Nanobody variants against a cyanobacterial DUF3148 domain-containing protein

Target sequence: MDDLPVEVYLQPKEFLGKLKLVETPQPGQTLELEGRPYLILERRHCYHLKRGKYRLWRTVVQVQPAGDAMRWGDRWVVGDPQCAFNALSPLLRCALHPEGPCPGCPDRQPRTDRR

Starting nanobody: QVQLQESGGGLVQAGGSLRLSCAASGSIFSILYMGWYRQAPGKEREFVAGIFGDGRAPYADSVKGRFTISRDNAKNTVYLQMNSLKPEDTAVYYCAVHALVPIRGGSPTFTLKTYWGQGTQVTVSS

Backbone model:
């Protein structure tokens, strides 16, 4: 399967780089570029006319940084992923204290669903 | 710019049931979490139940097995089904939402903000 060429821009329109993605990027998803996570805000498909047919030749995404997330397994996480209230998300820390901090949190509870 | 509309509270006898609803409206890019909290007179506000965008739903120990949280993403609405109610469940119940919302500035930029409902009274009589 051919990967989709995607150009990535940080607002206000700063070029960050290019990626090749297996699936079409969607607003609201996160992507990783150069070891850092970004939130996809907008997507535009760019076509050119070739032999009377429009052909997709690139996709442009507008992104913003996804904050201070850290790698945890195969995902990006803000805060303490071993806490029961953690969102397991690069965008939201937890249910109770979205602003943090996690060190010293009086409400921390261990996640019990890890084997 | 986000408003929360809570409903479903009231007076009920012990052992009864109520269903709370909270609908979010306004300029919202994405709702990352919706949850319910409660505060009895003279006590701290406490977590009851929440639900993340991926469907994970933590509950406070005091309500596990009796309360069920759910959300309708098309309506930006969270529900709390409260069964087997006890007098100890008497409180003002608050909806809370953690959402990405637009910031002023001419380009789409979004920030995380927390919104609270006005509260709805739940009273459980003996």
């Amino acid at each position: 399967m051919d990967d989709l060429p995607v150009e990535v821009y940080l607002q206000p329109k700063e070029f960050l780089g290019k990626l090749k993605l297996v699936e079409t990027p969607q607003p609201g998803q996160t992507l990783e570029l150069e070891g850092r996570p970004y939130l996809i805000l907008e997507r535009r498909h760019c076509y050119h006319l070739k032999r009377g047919k429009y052909r997709l030749w690139r996709t442009v995404v507008q992104v913003q940084p996804a904050g201070d997330a850290m790698r945890w397994g195969d995902r990006w996480v803000v805060g303490d992923p071993q806490c029961a209230f953690n969102a397991l998300s690069p965008l939201l820390r937890c249910a109770l204290h979205p602003e943090g901090p996690c060190p010293g949190c009086p409400d921390r509870q261990p996640r019990t669903d890890r084997r | 710019q986000v408003q929360l509309q809570e409903s479903g509270g009231g007076l009920v006898q012990a052992g009864g049931s109520l269903r709370l609803s909270c609908a979010a409206s306004g300029s919202i890019f994405s709702i990352l979490y919706m949850g319910w909290y409660r505060q009895a007179p003279g006590k701290e506000r406490e977590f009851v139940a929440g639900i993340f965008g991926d469907g994970r739903a933590p509950y406070a120990d005091s309500v596990k097995g009796r309360f069920t949280i759910s959300r309708d993403n098309a309506k930006n609405t969270v529900y709390l089904q409260m069964n087997s109610l006890k007098p100890e469940d008497t409180a003002v119940y608050y909806c809370a939402v953690h959402a990405l919302v637009p910031i002023r500035g001419g380009s789409p930029t979004f920030t995380l903000k927390t919104y609270w409902g006005q509260g709805t009274q739940v009273t459980v009589s003996s």

The site combines a strand surface around target Leu39, Leu41 and Gln64 with a largely hydrophobic loop running from Phe85 to Pro98. The nanobody meets the strands with CDR1 and CDR3, and the loop with all three CDRs and its framework. Numbering is sequential along each chain and follows no antibody scheme. Every structure and outcome here is a computed prediction, and none is a measurement. Substitutions are always in the binder, and each variant is compared with the baseline, the best design up to that point.

1. With p.Pro58Tyr in CDR2 and p.Phe110Leu in CDR3, the variant is expected to be a weaker binder. Pro58 rests against target Phe85, whereas tyrosine only grazes Ala84, Asn86 and Arg111. Leu110 keeps both the contact with target Leu41 and the backbone hydrogen bond to Gln64, but binder Phe29 loses target Leu39. The lost Phe85 contact is a plausible cause, though the substitutions are not separated.

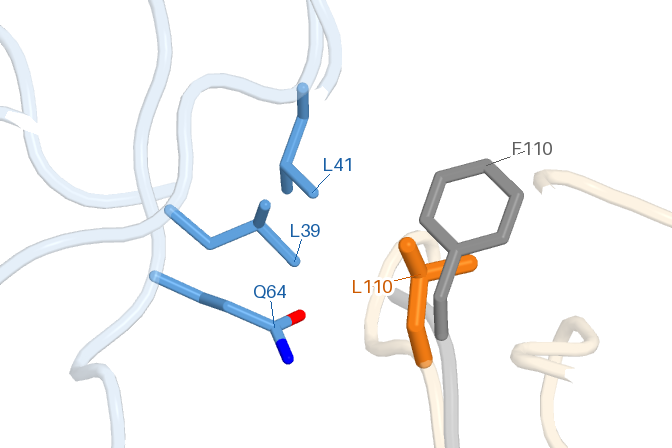
The p.Phe110Leu substitution beside target Leu39, Leu41 and Gln64, with the old side chain gray, the new one orange and target residues blue. In every panel, a dashed line is a polar contact in that particular model; some don't hold up in repeat predictions, and the text doesn't count them.

2. Combining p.Phe52Ile in CDR2 with p.Ser107Gly in CDR3 is expected to give a much weaker binder. Isoleucine keeps target Leu92 and Ala95 but misses Ala87, and glycine gives up serine's faint contact with Gln11 and Pro12. The nanobody settles differently, making some new contacts but losing others, including the hydrogen bond from framework Tyr37 to the target Ala95 backbone. The broad Phe52 ring may help seat the loop, although either substitution could contribute.

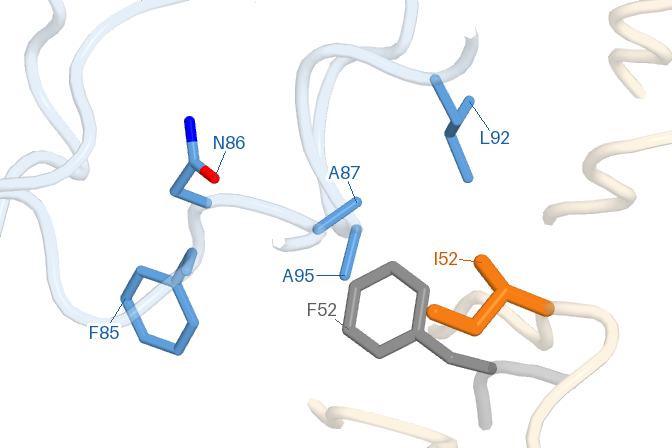
Position 52 in p.Phe52Ile, with target Phe85, Asn86, Ala87, Leu92 and Ala95.

3. The CDR1 substitution p.Phe29Asp is expected to weaken binding sharply. Phenylalanine covers target Gly28, Leu39 and Leu41, while aspartate finds no lasting partner, and binder Phe110 also loses Leu41. A small charged group is probably a poor replacement for a ring that shields these leucines from water.

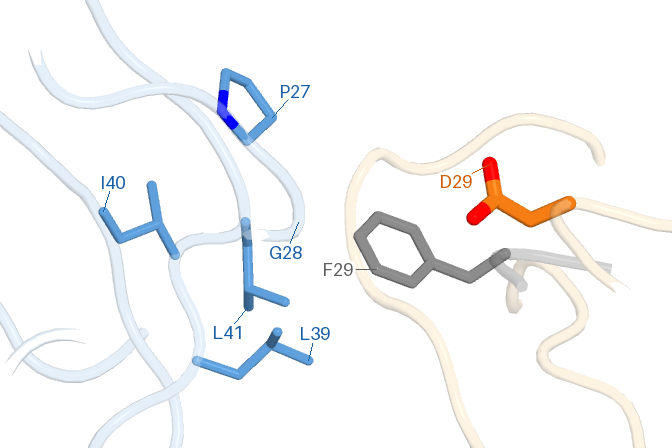
Target Pro27, Gly28, Leu39, Ile40 and Leu41 around p.Phe29Asp.

4. For p.Phe110Met in CDR3, the expectation is a stronger binder. The backbone hydrogen bond to target Gln64 stays, the Leu41 contact goes, and binder Leu100 now reaches target Leu39. A flexible, uncharged side chain may let CDR3 settle better against the strands. This variant becomes the baseline.

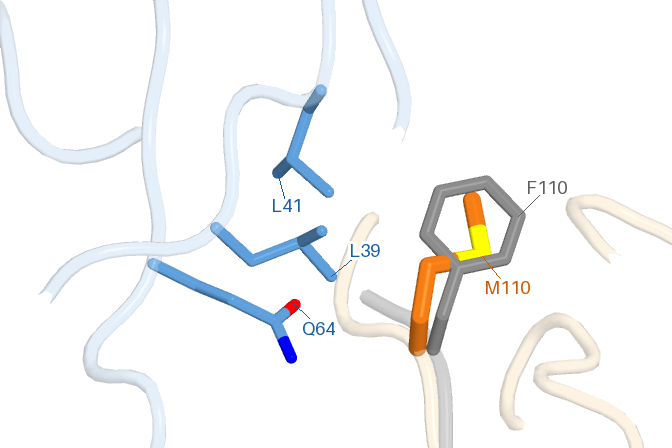
A close view of p.Phe110Met with target Leu39, Leu41 and Gln64.

5. A much weaker binder is expected from p.His98Phe in CDR3. Histidine lies against target Leu92, Ala95 and Pro98 and hydrogen-bonds to the Ala95 backbone. Phenylalanine keeps Leu92 and Pro98 but has no polar atom for that bond. Neighboring contacts rearrange, with binder Tyr37 losing target Leu96 and binder Leu112 losing target Leu92. Even this hydrophobic loop seems to need a polar partner for its exposed backbone.

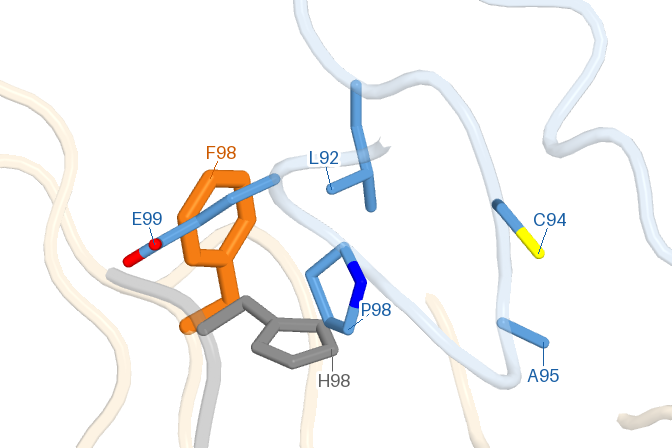
The p.His98Phe substitution among target Leu92, Cys94, Ala95, Pro98 and Glu99.

6. With p.Thr109Pro in CDR3, expected binding is about the same. Both residues merely brush target Gln64, which suggests a peripheral position. Binder Pro108 picks up target Leu41 without evident benefit, and the baseline keeps threonine.

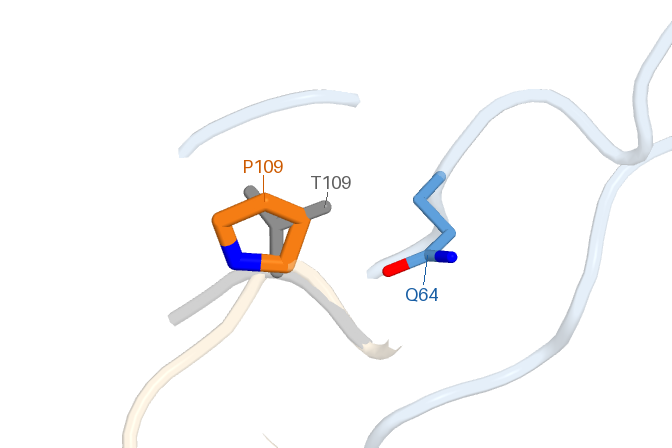
Target Gln64 beside p.Thr109Pro.

7. The variant carrying p.Phe29Thr in CDR1 and p.His98Phe in CDR3 is expected to be a far weaker binder. Threonine holds none of the Phe29 contacts with target Pro27, Gly28, Leu39 and Leu41. Phe98 touches only Leu92, and the Ala95 hydrogen bond is again absent. Since p.His98Phe alone already brings a large predicted loss, threonine's share is unknown.

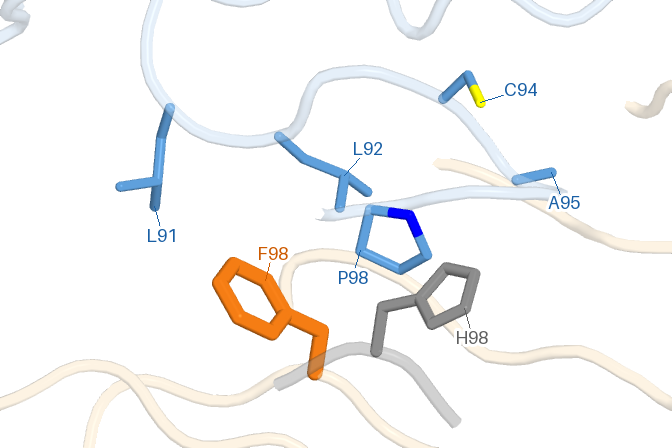
Position 98 in p.His98Phe, with target Leu91, Leu92, Cys94, Ala95 and Pro98.

8. Together, p.Arg56Ala in CDR2 and p.Leu112Tyr in CDR3 are expected to make a much weaker binder. Arginine hydrogen-bonds to the backbone of target Asn86 and Ala87 and leans on Leu88, and alanine does neither. The bulkier Tyr112 trades target Leu92 for Pro98. Both changes remove loop contacts, and any relief from repulsion between Arg56 and target Arg111 apparently fails to compensate.

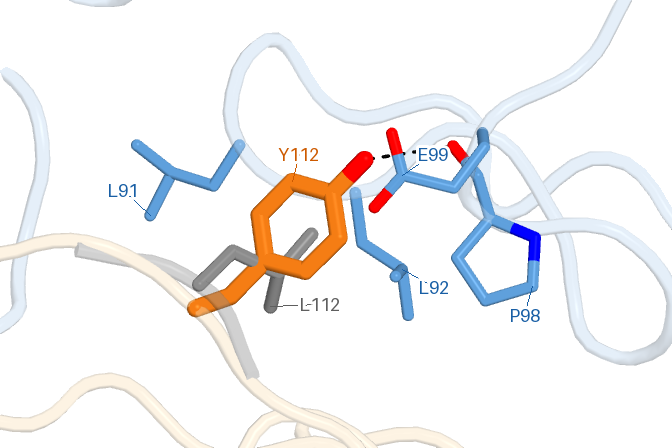
The p.Leu112Tyr substitution near target Leu91, Leu92, Pro98 and Glu99.

9. Introducing p.Met110Glu in CDR3 is expected to yield a weaker binder. The backbone hydrogen bond to target Gln64 survives, so the contacts do not explain the result. One possibility is that a charge is costly so near target Leu39 and Leu41.

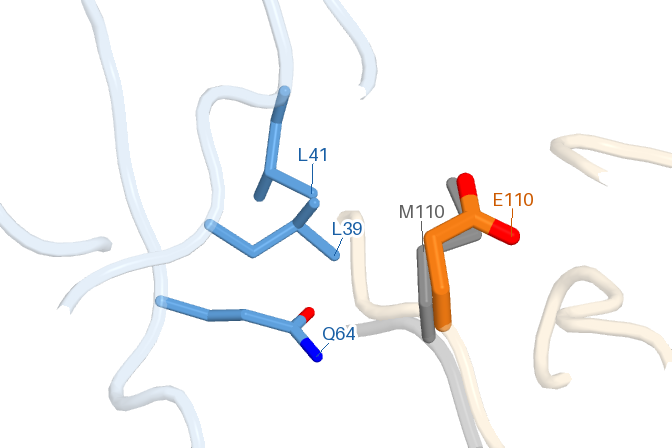
Target Leu39, Leu41 and Gln64 around p.Met110Glu.

10. The CDR3 substitution p.Thr109Ile leaves expected binding essentially unchanged. Isoleucine skims target Gln64 just as threonine does, so the extra hydrophobic surface probably has little to bury itself against. Threonine stays.

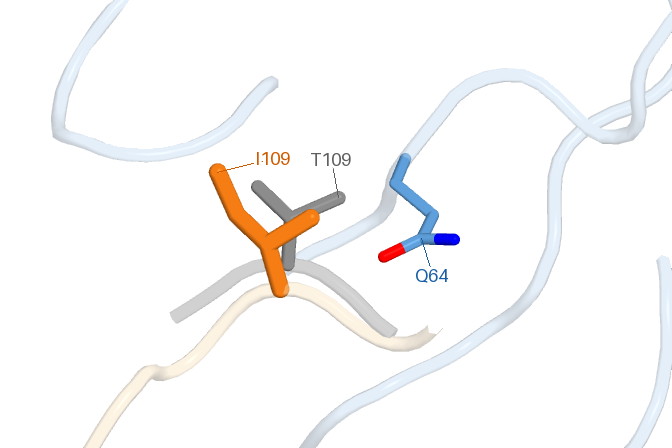
A close view of p.Thr109Ile and target Gln64.

11. With p.Gly55Asp in CDR2 and p.Pro108Lys in CDR3, a stronger binder is expected. Neither glycine nor aspartate at position 55 makes lasting contact with the target. Lysine keeps proline's contact with target Gln11 while bringing a positive charge near Arg44, which would ordinarily be unfavorable. These contacts do not explain the gain, and neither substitution can take the credit alone. Both enter the baseline, joining Met110.

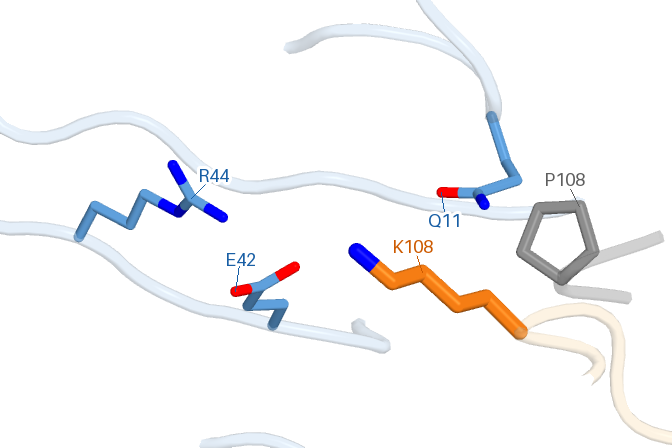
The p.Pro108Lys substitution with target Gln11, Glu42 and Arg44.

12. The pair p.Asp54Glu in CDR2 and p.Leu112Val in CDR3 is expected to be a weaker binder. In the baseline, Asp54 forms a salt bridge with target Arg75, which the longer glutamate loses despite its identical charge. The shorter valine only grazes target Leu91 and Leu92, where leucine sits firmly against Leu92. Binder Arg56 also switches a backbone hydrogen bond from target Ala87 to Ala84. Side-chain length may matter at either position.

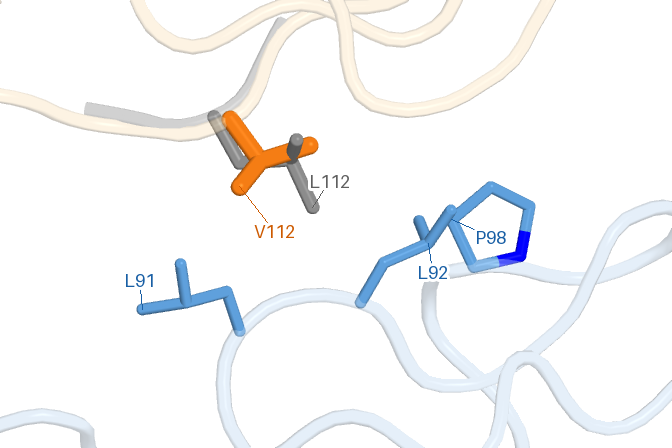
Target Leu91, Leu92 and Pro98 beside p.Leu112Val.

13. After p.Leu32Ser in CDR1, the nanobody is expected to be a far weaker binder. Leucine spans target Leu91 and Leu92, but serine reaches only Leu92. Binder Tyr33 gains a contact with Leu92, yet the small polar serine probably leaves this pair of leucines poorly covered.

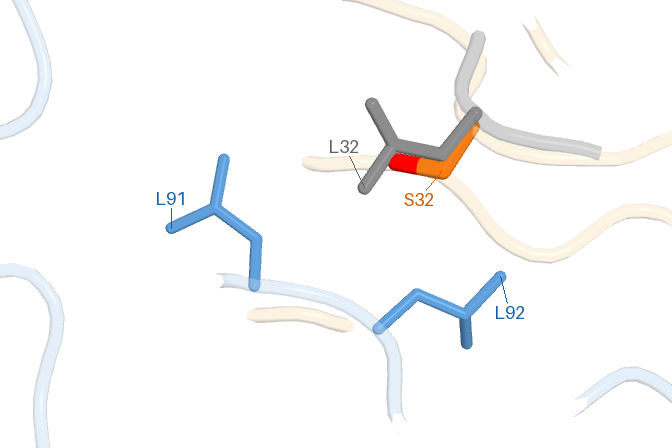
The p.Leu32Ser substitution facing target Leu91 and Leu92.

14. Pairing p.Pro58Val in CDR2 with p.His98Ala in CDR3 is expected to weaken binding greatly. Valine preserves the contact with target Phe85. Alanine keeps Leu92 but loses Pro98 and Ala95, including the hydrogen bond, and binder Tyr37 again loses target Leu96. The resemblance to variant 5 points toward position 98, without clearing valine.

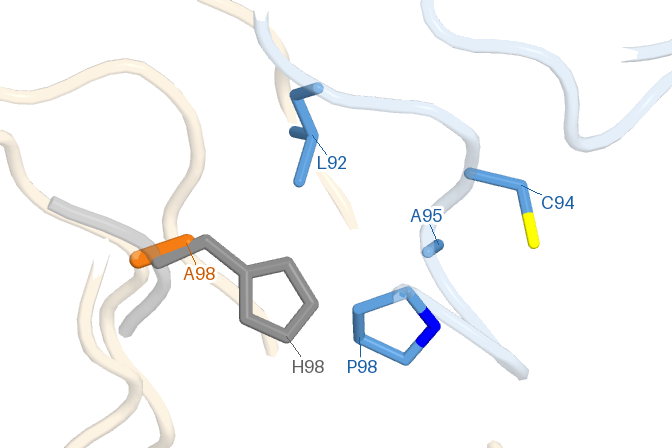
Position 98 in p.His98Ala, with target Leu92, Cys94, Ala95 and Pro98.

15. The CDR3 substitutions p.Leu100Trp and p.Lys108Trp are expected to produce a weaker binder. Trp100 keeps target Leu39 and adds Leu91, including a hydrogen bond to its backbone. Trp108 keeps Gln11, adds a backbone hydrogen bond to it, reaches Glu42 and Gln62, and removes the positive charge near Arg44. The added contacts leave the loss unexplained, though such bulky rings might strain CDR3.

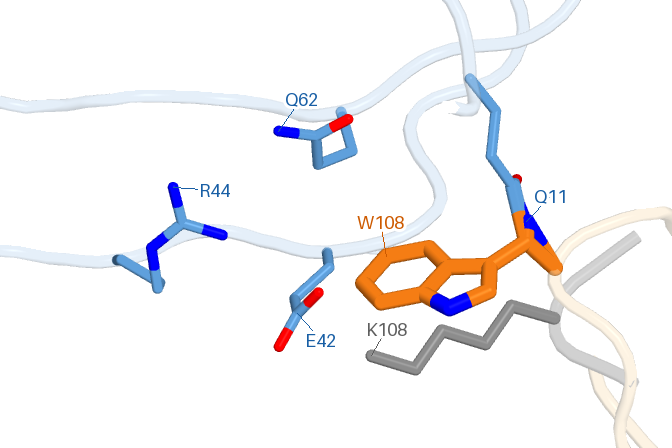
Target Gln11, Glu42, Arg44 and Gln62 around p.Lys108Trp.

The best design overall is variant 11, carrying p.Gly55Asp, p.Pro108Lys and p.Phe110Met. Its interface is modelled with confidence, and it is expected to be a stronger binder than the starting nanobody.

Final nanobody: QVQLQESGGGLVQAGGSLRLSCAASGSIFSILYMGWYRQAPGKEREFVAGIFGDDRAPYADSVKGRFTISRDNAKNTVYLQMNSLKPEDTAVYYCAVHALVPIRGGSKTMTLKTYWGQGTQVTVSS

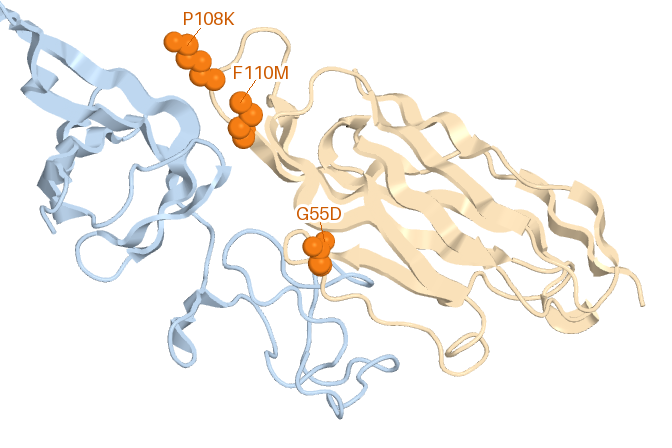
The whole final complex, with the target pale blue, the binder pale orange and the side chains that differ from the start shown as orange spheres.

Against this target, the predictions favor hydrophobic cover for the exposed leucines, combined with well-placed hydrogen bonds to the loop backbone. Single substitutions give the clearest support for three binder residues: aromatic Phe29 over target Leu39 and Leu41, aliphatic Leu32 against Leu91 and Leu92, and His98, whose polar ring bonds to the Ala95 backbone. Small polar residues at 29 or 32, or a purely hydrophobic ring at 98, bring large predicted losses. At position 110, whose backbone bonds to target Gln64, methionine is favored over phenylalanine and glutamate.

Evidence from paired substitutions is less certain. It favors keeping binder Phe52 and Leu112 against target Leu92, Arg56 along the Asn86 and Ala87 backbone, Pro58 against Phe85, and Asp54 opposite Arg75. Framework Tyr37 and Phe47 also meet the loop, but are never varied. Asp55 and Lys108 are favored as a pair, while position 109 tolerates both proline and isoleucine. Bulk added simply to make more contacts, as with tryptophan at both 100 and 108, is disfavored.